Student: The target is a bacterial type II toxin-antitoxin system HicB family antitoxin.

Target sequence: MERYIGILRKTRSSDFGVEFPDLPGCFSAGSTLEEARAMASEALRLHLDGLAEDGENQPAPSDLDDVEKGLRGKRGEDFYALVEVEAEPEEQKVVRVNITLEEKLLKEIDSAASQEGMTRSGFLAEAARRSMSKARSTRPKSRARARRS

Starting minibinder: ENYLEKKYFKIKFKGVEIHLIVKKPPKPGEPIKPEFEDGLVIVLEKNPNDPDSYIVKVKRGDEEKETIFKKKKQ

Predicted complex (target, then binder):
């Protein structure tokens, strides 16, 4: 999902660099191809996190053809490659929050969490993830869920 | 941040914010010099006059900007 086309470049007199046409200002560099490419994944993660912190939507990634078309006629004798770069996984930070729930509901949550060997917060997080995932992928299936026995 | 990890460098150049990341900062005398689209060149080097800082030069055409990044001391 978080994959963008990077332009990996090196000239005779330069080190390796990666830039992202869809993400101006997002760069990585290194003295070897492996270093520059590996750091491109982290650079992408940092840039996307910055957009999220600023309340901005991440841009839709261009496909390979779009990026290559923008480079037409600009390729000299320099080495470069178009690479698909996946952002490093988002670092999961735990944030303390205060919420208000009816006492009966909280007891039911604690009971269900205990049954599954989870903490209160773990159970709530898992339930929220399931709910958000189901909303994305739901197709209408009437009557199938009314089975009893 | 300019002071924490010498891995990440943020520079403003002609209204554009540039975020450059490298695996490790360069050793003395061994600059990292990537080149990018539209003739943009960045040179990252350890400051020869101050072992606790790095110099980043950003060039495009006739435009050039130099920024010094200092290591934060404890």
């Amino acid at each position: 999902m978080e994959r963008y086309i990077g332009i990996l470049r090196k000239t005779r007199s330069s080190d390796f660099g990666v830039e992202f046409p869809d993400l101006p200002g997002c760069f990585s560099a290194g003295s070897t191809l492996e270093e520059a490419r590996a750091m491109a994944s982290e650079a992408l993660r940092l840039h996307l996190d910055g957009l999220a912190e600023d309340g901005e939507n991440q841009p839709a990634p261009s496909d390979l053809d779009d990026v290559e078309k923008g480079l037409r006629g600009k390729r000299g004798e320099d080495f470069y490659a178009l690479v698909e770069v996946e952002a490093e996984p988002e670092e999961q930070k735990v944030v303390r929050v205060n919420i208000t729930l009816e006492e009966k509901l909280l007891k039911e949550i604690d009971s269900a969490a205990s049954q599954e060997g989870m903490t209160r917060s773990g159970f709530l997080a898992e339930a929220a993830r399931r709910s958000m995932s189901k909303a994305r992928s739901t197709r209408p299936k009437s009557r199938a869920r009314a089975r009893r026995s | 941040e300019n002071y924490l990890e010498k891995k990440y460098f943020k520079i403003k150049f002609k209204g554009v914010e540039i975020h450059l990341i490298v695996k490790k900062p360069p050793k003395p005398g061994e600059p990292i010099k990537p080149e990018f689209e539209d003739g943009l060149v960045i040179v990252l080097e350890k400051n020869p006059n101050d072992p606790d800082s790095y110099i980043v030069k950003v060039k495009r055409g006739d435009e050039e900007k130099e920024t010094i990044f200092k290591k934060k001391k404890q």

All structures and binding outcomes here are computed, not measured.

What do the binder swaps E17V, K23V and E37Y do to affinity?

Tutor: They lower predicted affinity sharply, so the starting design remains the running best. Binder K23 originally rests against target E35 and M39, E37 hydrogen-bonds through its backbone to target E19, and E17 only grazes the target. The variant has no reliable pose, leaving the cause open.

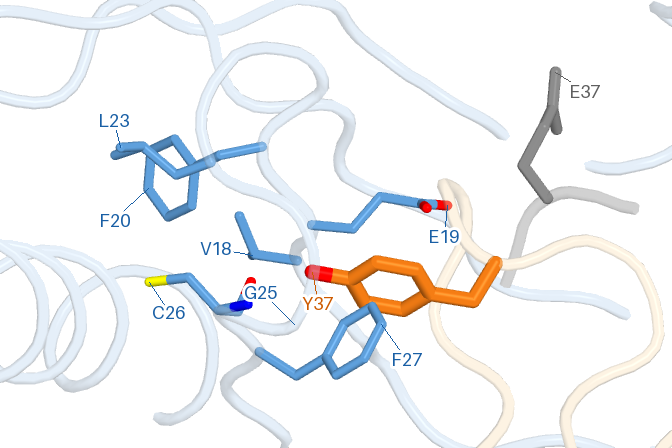
E37Y laid onto the earlier pose near target E19 and F27, with the old side chain gray, the new orange and target residues blue. In every panel, a dashed line is a polar contact in that particular model; a bond that most other predictions lack is treated as absent in the text.

Student: How does a variant with I18T, I21V and F36Y compare with the running best?

Tutor: It falls far short in predicted affinity, with no dependable pose. Binder I18 and F36 both lie against target F27, while I21 reaches target M39 and A43. Disturbing several hydrophobic contacts together may be too costly.

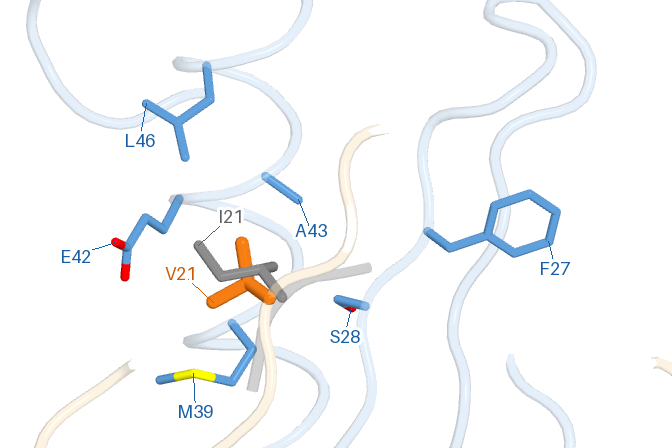
I21V near target M39, E42 and A43.

Student: Is the variant with P34Y, E37V and D38E a downgrade?

Tutor: Yes, a predicted downgrade. Binder P34 sits against target A29, E37 meets target E19, and D38 brushes target K74. Tyrosine might crowd the proline's site, but the variant's placement is too uncertain to tell.

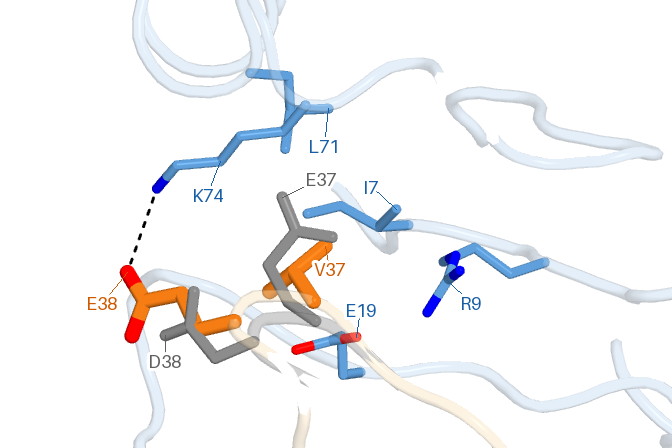
E37V and D38E near target R9, E19 and K74.

Student: Do E37L and K70E strengthen binding?

Tutor: No, predicted binding gets much weaker, without a trustworthy pose. Leucine removes a negative charge beside target E19, which looks helpful, and binder K70 has no stable target contact to lose. The contacts don't explain this result.

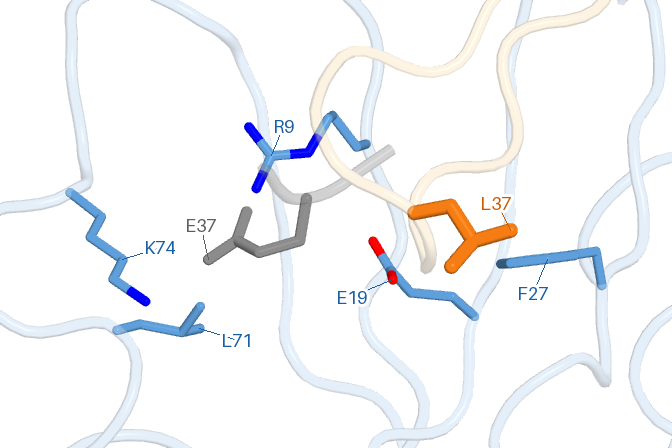
E37L laid onto the earlier pose near target R9 and E19.

Student: What do I21V, F36M and E37K do to affinity?

Tutor: Nothing meaningful; predicted affinity holds steady, and the running best stays. Binder V21 keeps target M39 and A43 but loses S28 and E42. M36 keeps target G17 and F27 but loses V18 and E19. K37 lies against target E19 without the like-charge pairing, perhaps offsetting the thinner packing.

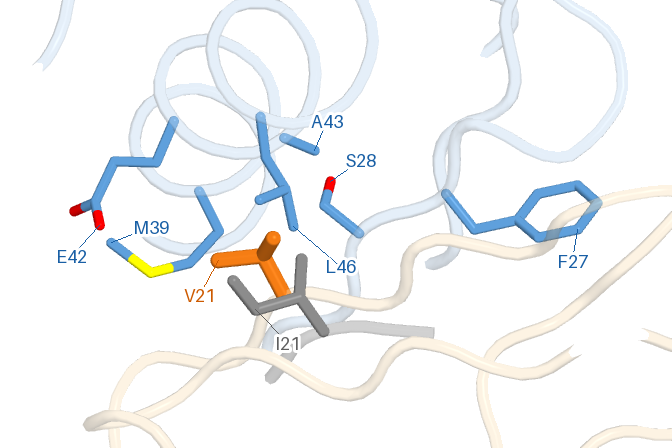
I21V beside target S28, M39, E42 and A43.

Student: How does I21K compare with the running best?

Tutor: It outperforms it in predicted affinity and becomes the running best. Like isoleucine, lysine pairs its backbone with target F27 and A29 and lies against M39, E42 and A43. It gives up target S28 but reaches L46 and forms a salt bridge with E42. Its long hydrocarbon stem and charged tip probably suit this greasy helix face with an acid alongside.

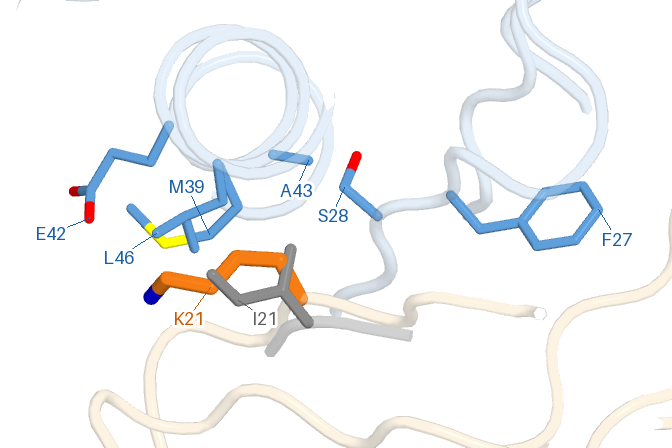
I21K beside target M39, E42, A43 and L46.

Student: Is D38S with L40E a downgrade?

Tutor: Yes, a large predicted one, with no reliable pose. Binder D38 has no lasting contact, but L40 helps cover target F27. Putting a charge against that aromatic ring is the likelier problem, though the swaps aren't separated.

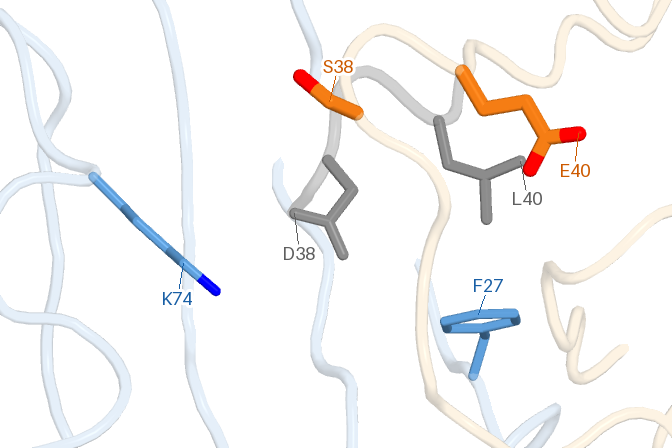
L40E and D38S laid onto the earlier pose near target F27 and K74.

Student: Do F36L, E37I and D38N strengthen binding?

Tutor: No, predicted binding weakens greatly, and the pose is uncertain. Binder F36 spans target G17, V18, E19 and F27, which leucine may cover less well. Isoleucine cannot keep the salt bridge binder E37 now makes with target R9. D38 has no steady partner.

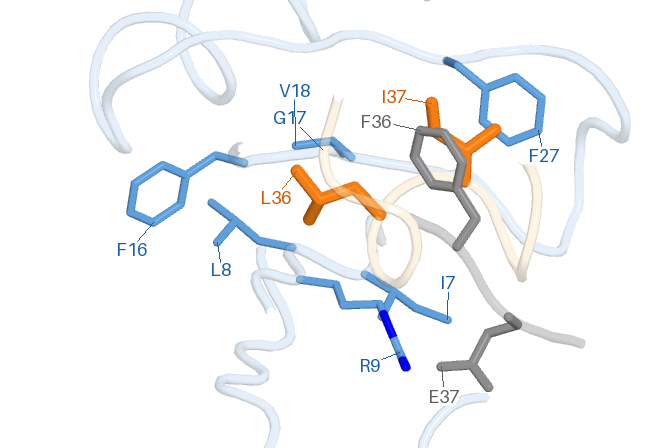
E37I and F36L laid onto the earlier pose near target R9, G17 and F27.

Student: What do E17I and H19N do to affinity?

Tutor: They lower it steeply in the prediction, leaving no credible pose. Binder E17 is peripheral, but H19 pairs its backbone with target G25 and F27 and hydrogen-bonds to H47. Asparagine may be too short for that bond, and it generally favors strands less.

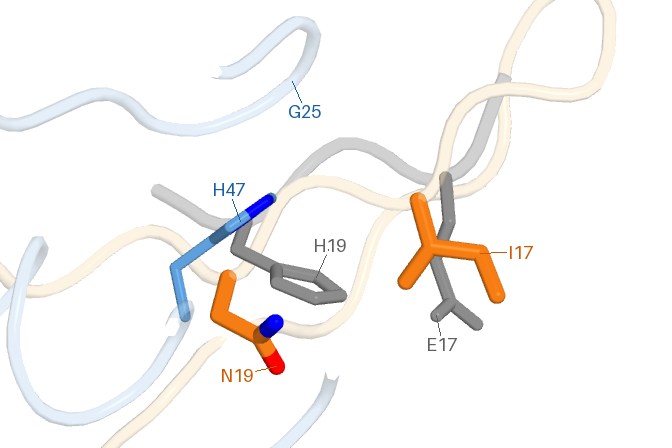
H19N and E17I laid onto the earlier pose near target G25 and H47.

Student: How does V16T with P34V compare with the running best?

Tutor: It comes out ahead in predicted affinity, and both swaps carry forward. Binder position 16 goes from grazing target G25 to no steady contact. At 34, proline meets only target A29, whereas valine also reaches D15 and G17. Valine suits strands well, so it plausibly contributes, although a few contacts elsewhere disappear.

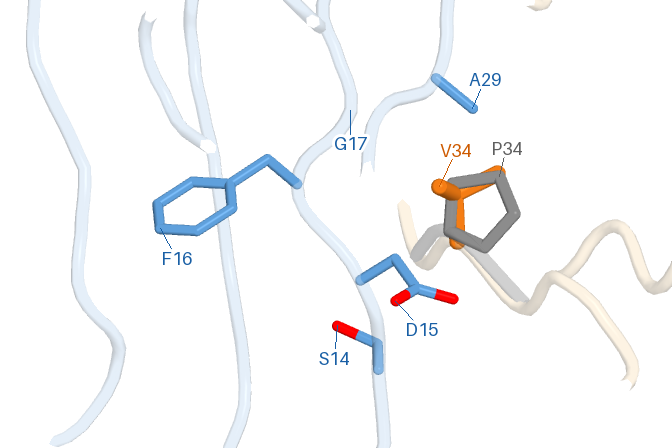
P34V beside target D15, G17 and A29.

Student: Is F36Y with E37L a downgrade?

Tutor: No, a predicted upgrade, and the new running best. Binder Y36 keeps phenylalanine's packing and adds a hydrogen bond to target S28's backbone. L37 trades the salt bridge with target R9 for packing against I7, R9 and E19, keeps the backbone bond to E19, and removes the like-charge pairing. Binder D38 gains a salt bridge with target K74. Both swaps appeared in earlier losing variants, so context evidently matters.

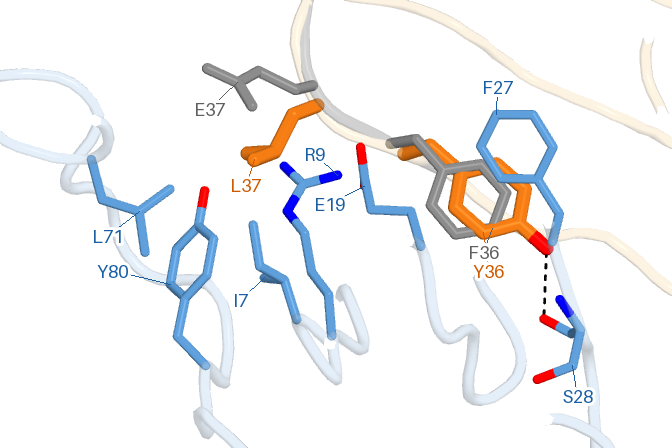
F36Y and E37L near target I7, R9, E19, F27 and S28.

Student: Do K21I and K33H strengthen binding?

Tutor: No, predicted binding gets much weaker. Binder I21 keeps the backbone pairing but loses target L46 and E42, salt bridge included. H33 keeps its bonds to target D15 and adds contacts with S13 and S14. Given lysine's earlier gain, position 21 is the likelier cause, even though binder K7 now pairs with target E42.

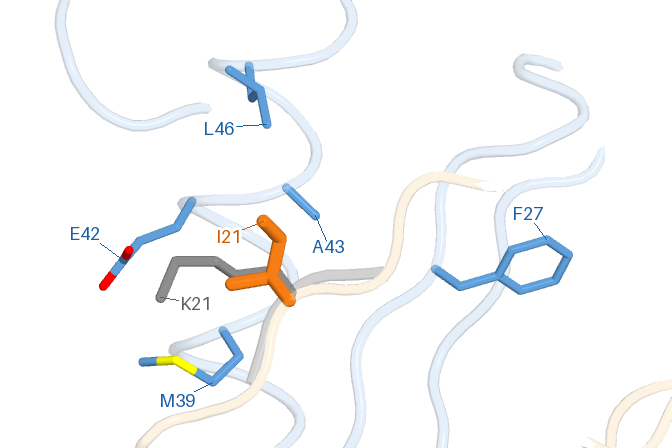
K21I beside target M39, E42, A43 and L46.

Student: What do E17H and H19Y do to affinity?

Tutor: They lower predicted affinity substantially. Binder position 17 only skims target G25 either way. Y19 retains the backbone pairing but loses the hydrogen bond to target H47, suggesting that the bulkier ring is poorly placed for it.

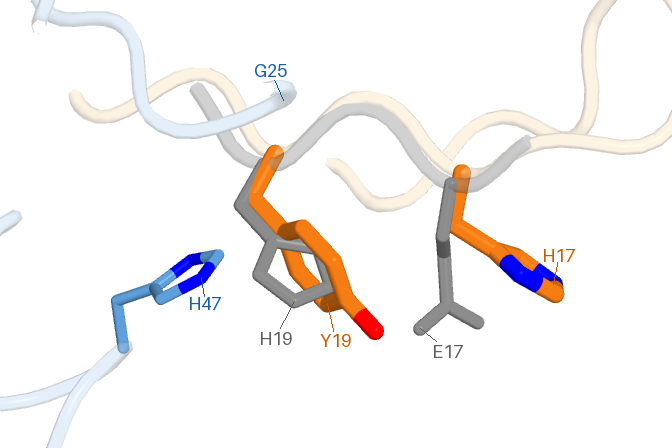
H19Y and E17H near target G25 and H47.

Student: How does K33E compare with the running best?

Tutor: It falls short in predicted affinity. The backbone bonds to target D15 survive, but glutamate brings a negative charge near that aspartate, which may be unfavorable. Binder E35 also loses contact with target S13 and S14, while some packing appears elsewhere.

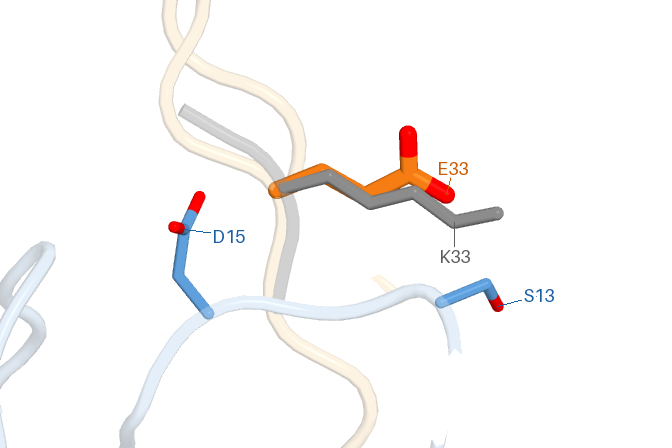
K33E near target S13 and D15.

Student: Is the variant with H19Q, P25L and Y36F a downgrade?

Tutor: No, a predicted upgrade, which becomes the running best. Binder Q19 preserves the backbone pairing and the bond to target H47, while position 25 has no steady contact before or after. F36 gives up hydrogen bonds to target R9 and S28 but keeps its packing, and binder I42 now touches target F27. The hydroxyl looks dispensable, but the contacts don't single out a cause for the gain.

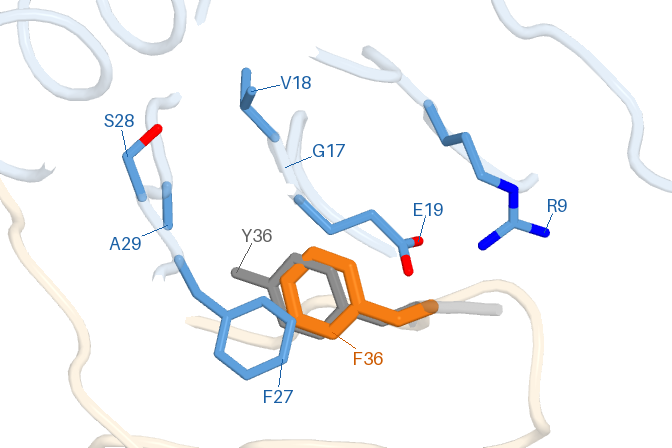
Y36F beside target G17, V18, F27 and S28.

Student: Do K21H, V22L and E35Q strengthen binding?

Tutor: No, predicted binding gets weaker. Binder H21 still covers the target helix but lacks the salt bridge to E42, again suggesting that charge matters here. Position 22 stays marginal. Q35 loses its contacts with target R9 and S14, and binder Q19 loses target H47, so the cost may be shared.

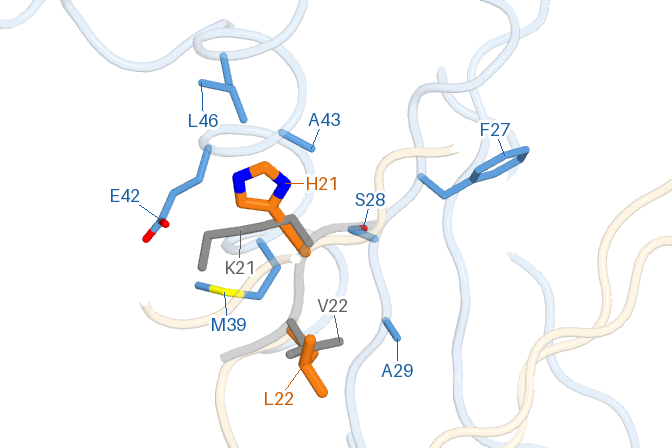
K21H and V22L near target A29, M39, E42 and L46.

Student: What do V22F and K33E do to affinity?

Tutor: Nothing meaningful; predicted affinity holds steady, and neither is kept. Binder F22, like valine, just brushes target A29 and M39. E33 keeps its backbone bonds to target D15, while hydrogen bonds to target T11, S13 and H47 vanish elsewhere. Any penalty from K33E seems context-dependent; the contacts don't explain why.

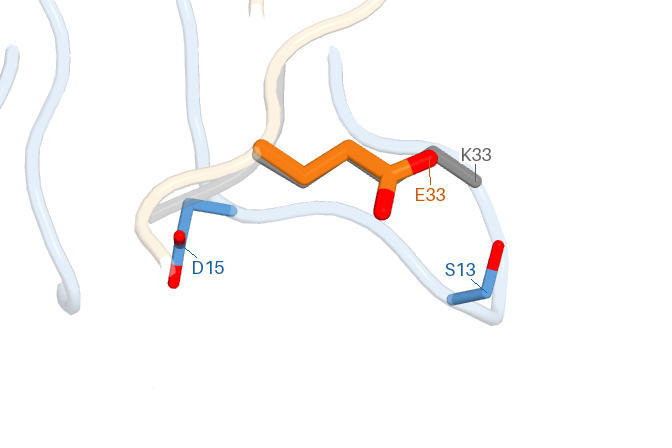
K33E beside target S13 and D15.

Student: Which design is best overall?

Tutor: The one carrying V16T, H19Q, I21K, P25L, P34V and E37L. It is predicted to bind far better than the start, with a confidently modelled interface.

Final sequence: ENYLEKKYFKIKFKGTEIQLKVKKLPKPGEPIKVEFLDGLVIVLEKNPNDPDSYIVKVKRGDEEKETIFKKKKQ

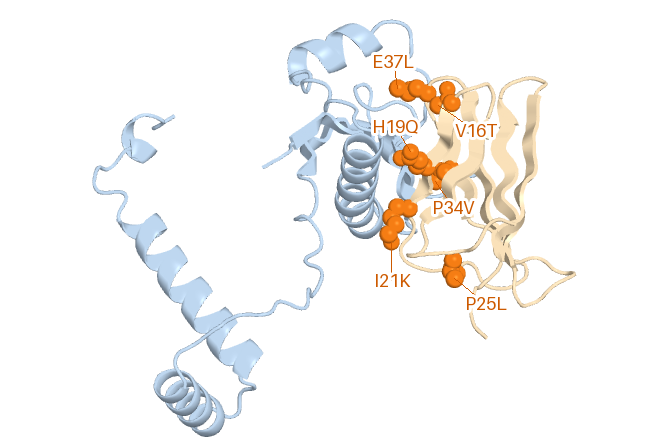
The whole final complex, with the target pale blue, the binder pale orange and side chains that differ from the start as orange spheres.

Student: What does this target want from a binder?

Tutor: The predictions favor a strand whose backbone, at binder positions 19 and 21, pairs with target G25, F27 and A29. Lysine at 21 has the clearest support, lying along the target helix and bridging to E42. At 19, they favor glutamine or histidine, which can reach target H47.

They also favor hydrophobic cover for target F27 from binder I18, L20, L40, I42 and an aromatic ring at 36. Binder K33 and E35 hold the target loop from T11 to D15, valine at 34 sits by target A29, and leucine at 37 lies across target I7, R9 and E19.

The changes to avoid, on these predictions, are losing the positive charge at binder position 21, asparagine or tyrosine at 19, a charge at 40 and, less consistently, an acid at 33. Most of these preferences come from combined swaps, so they remain inferences.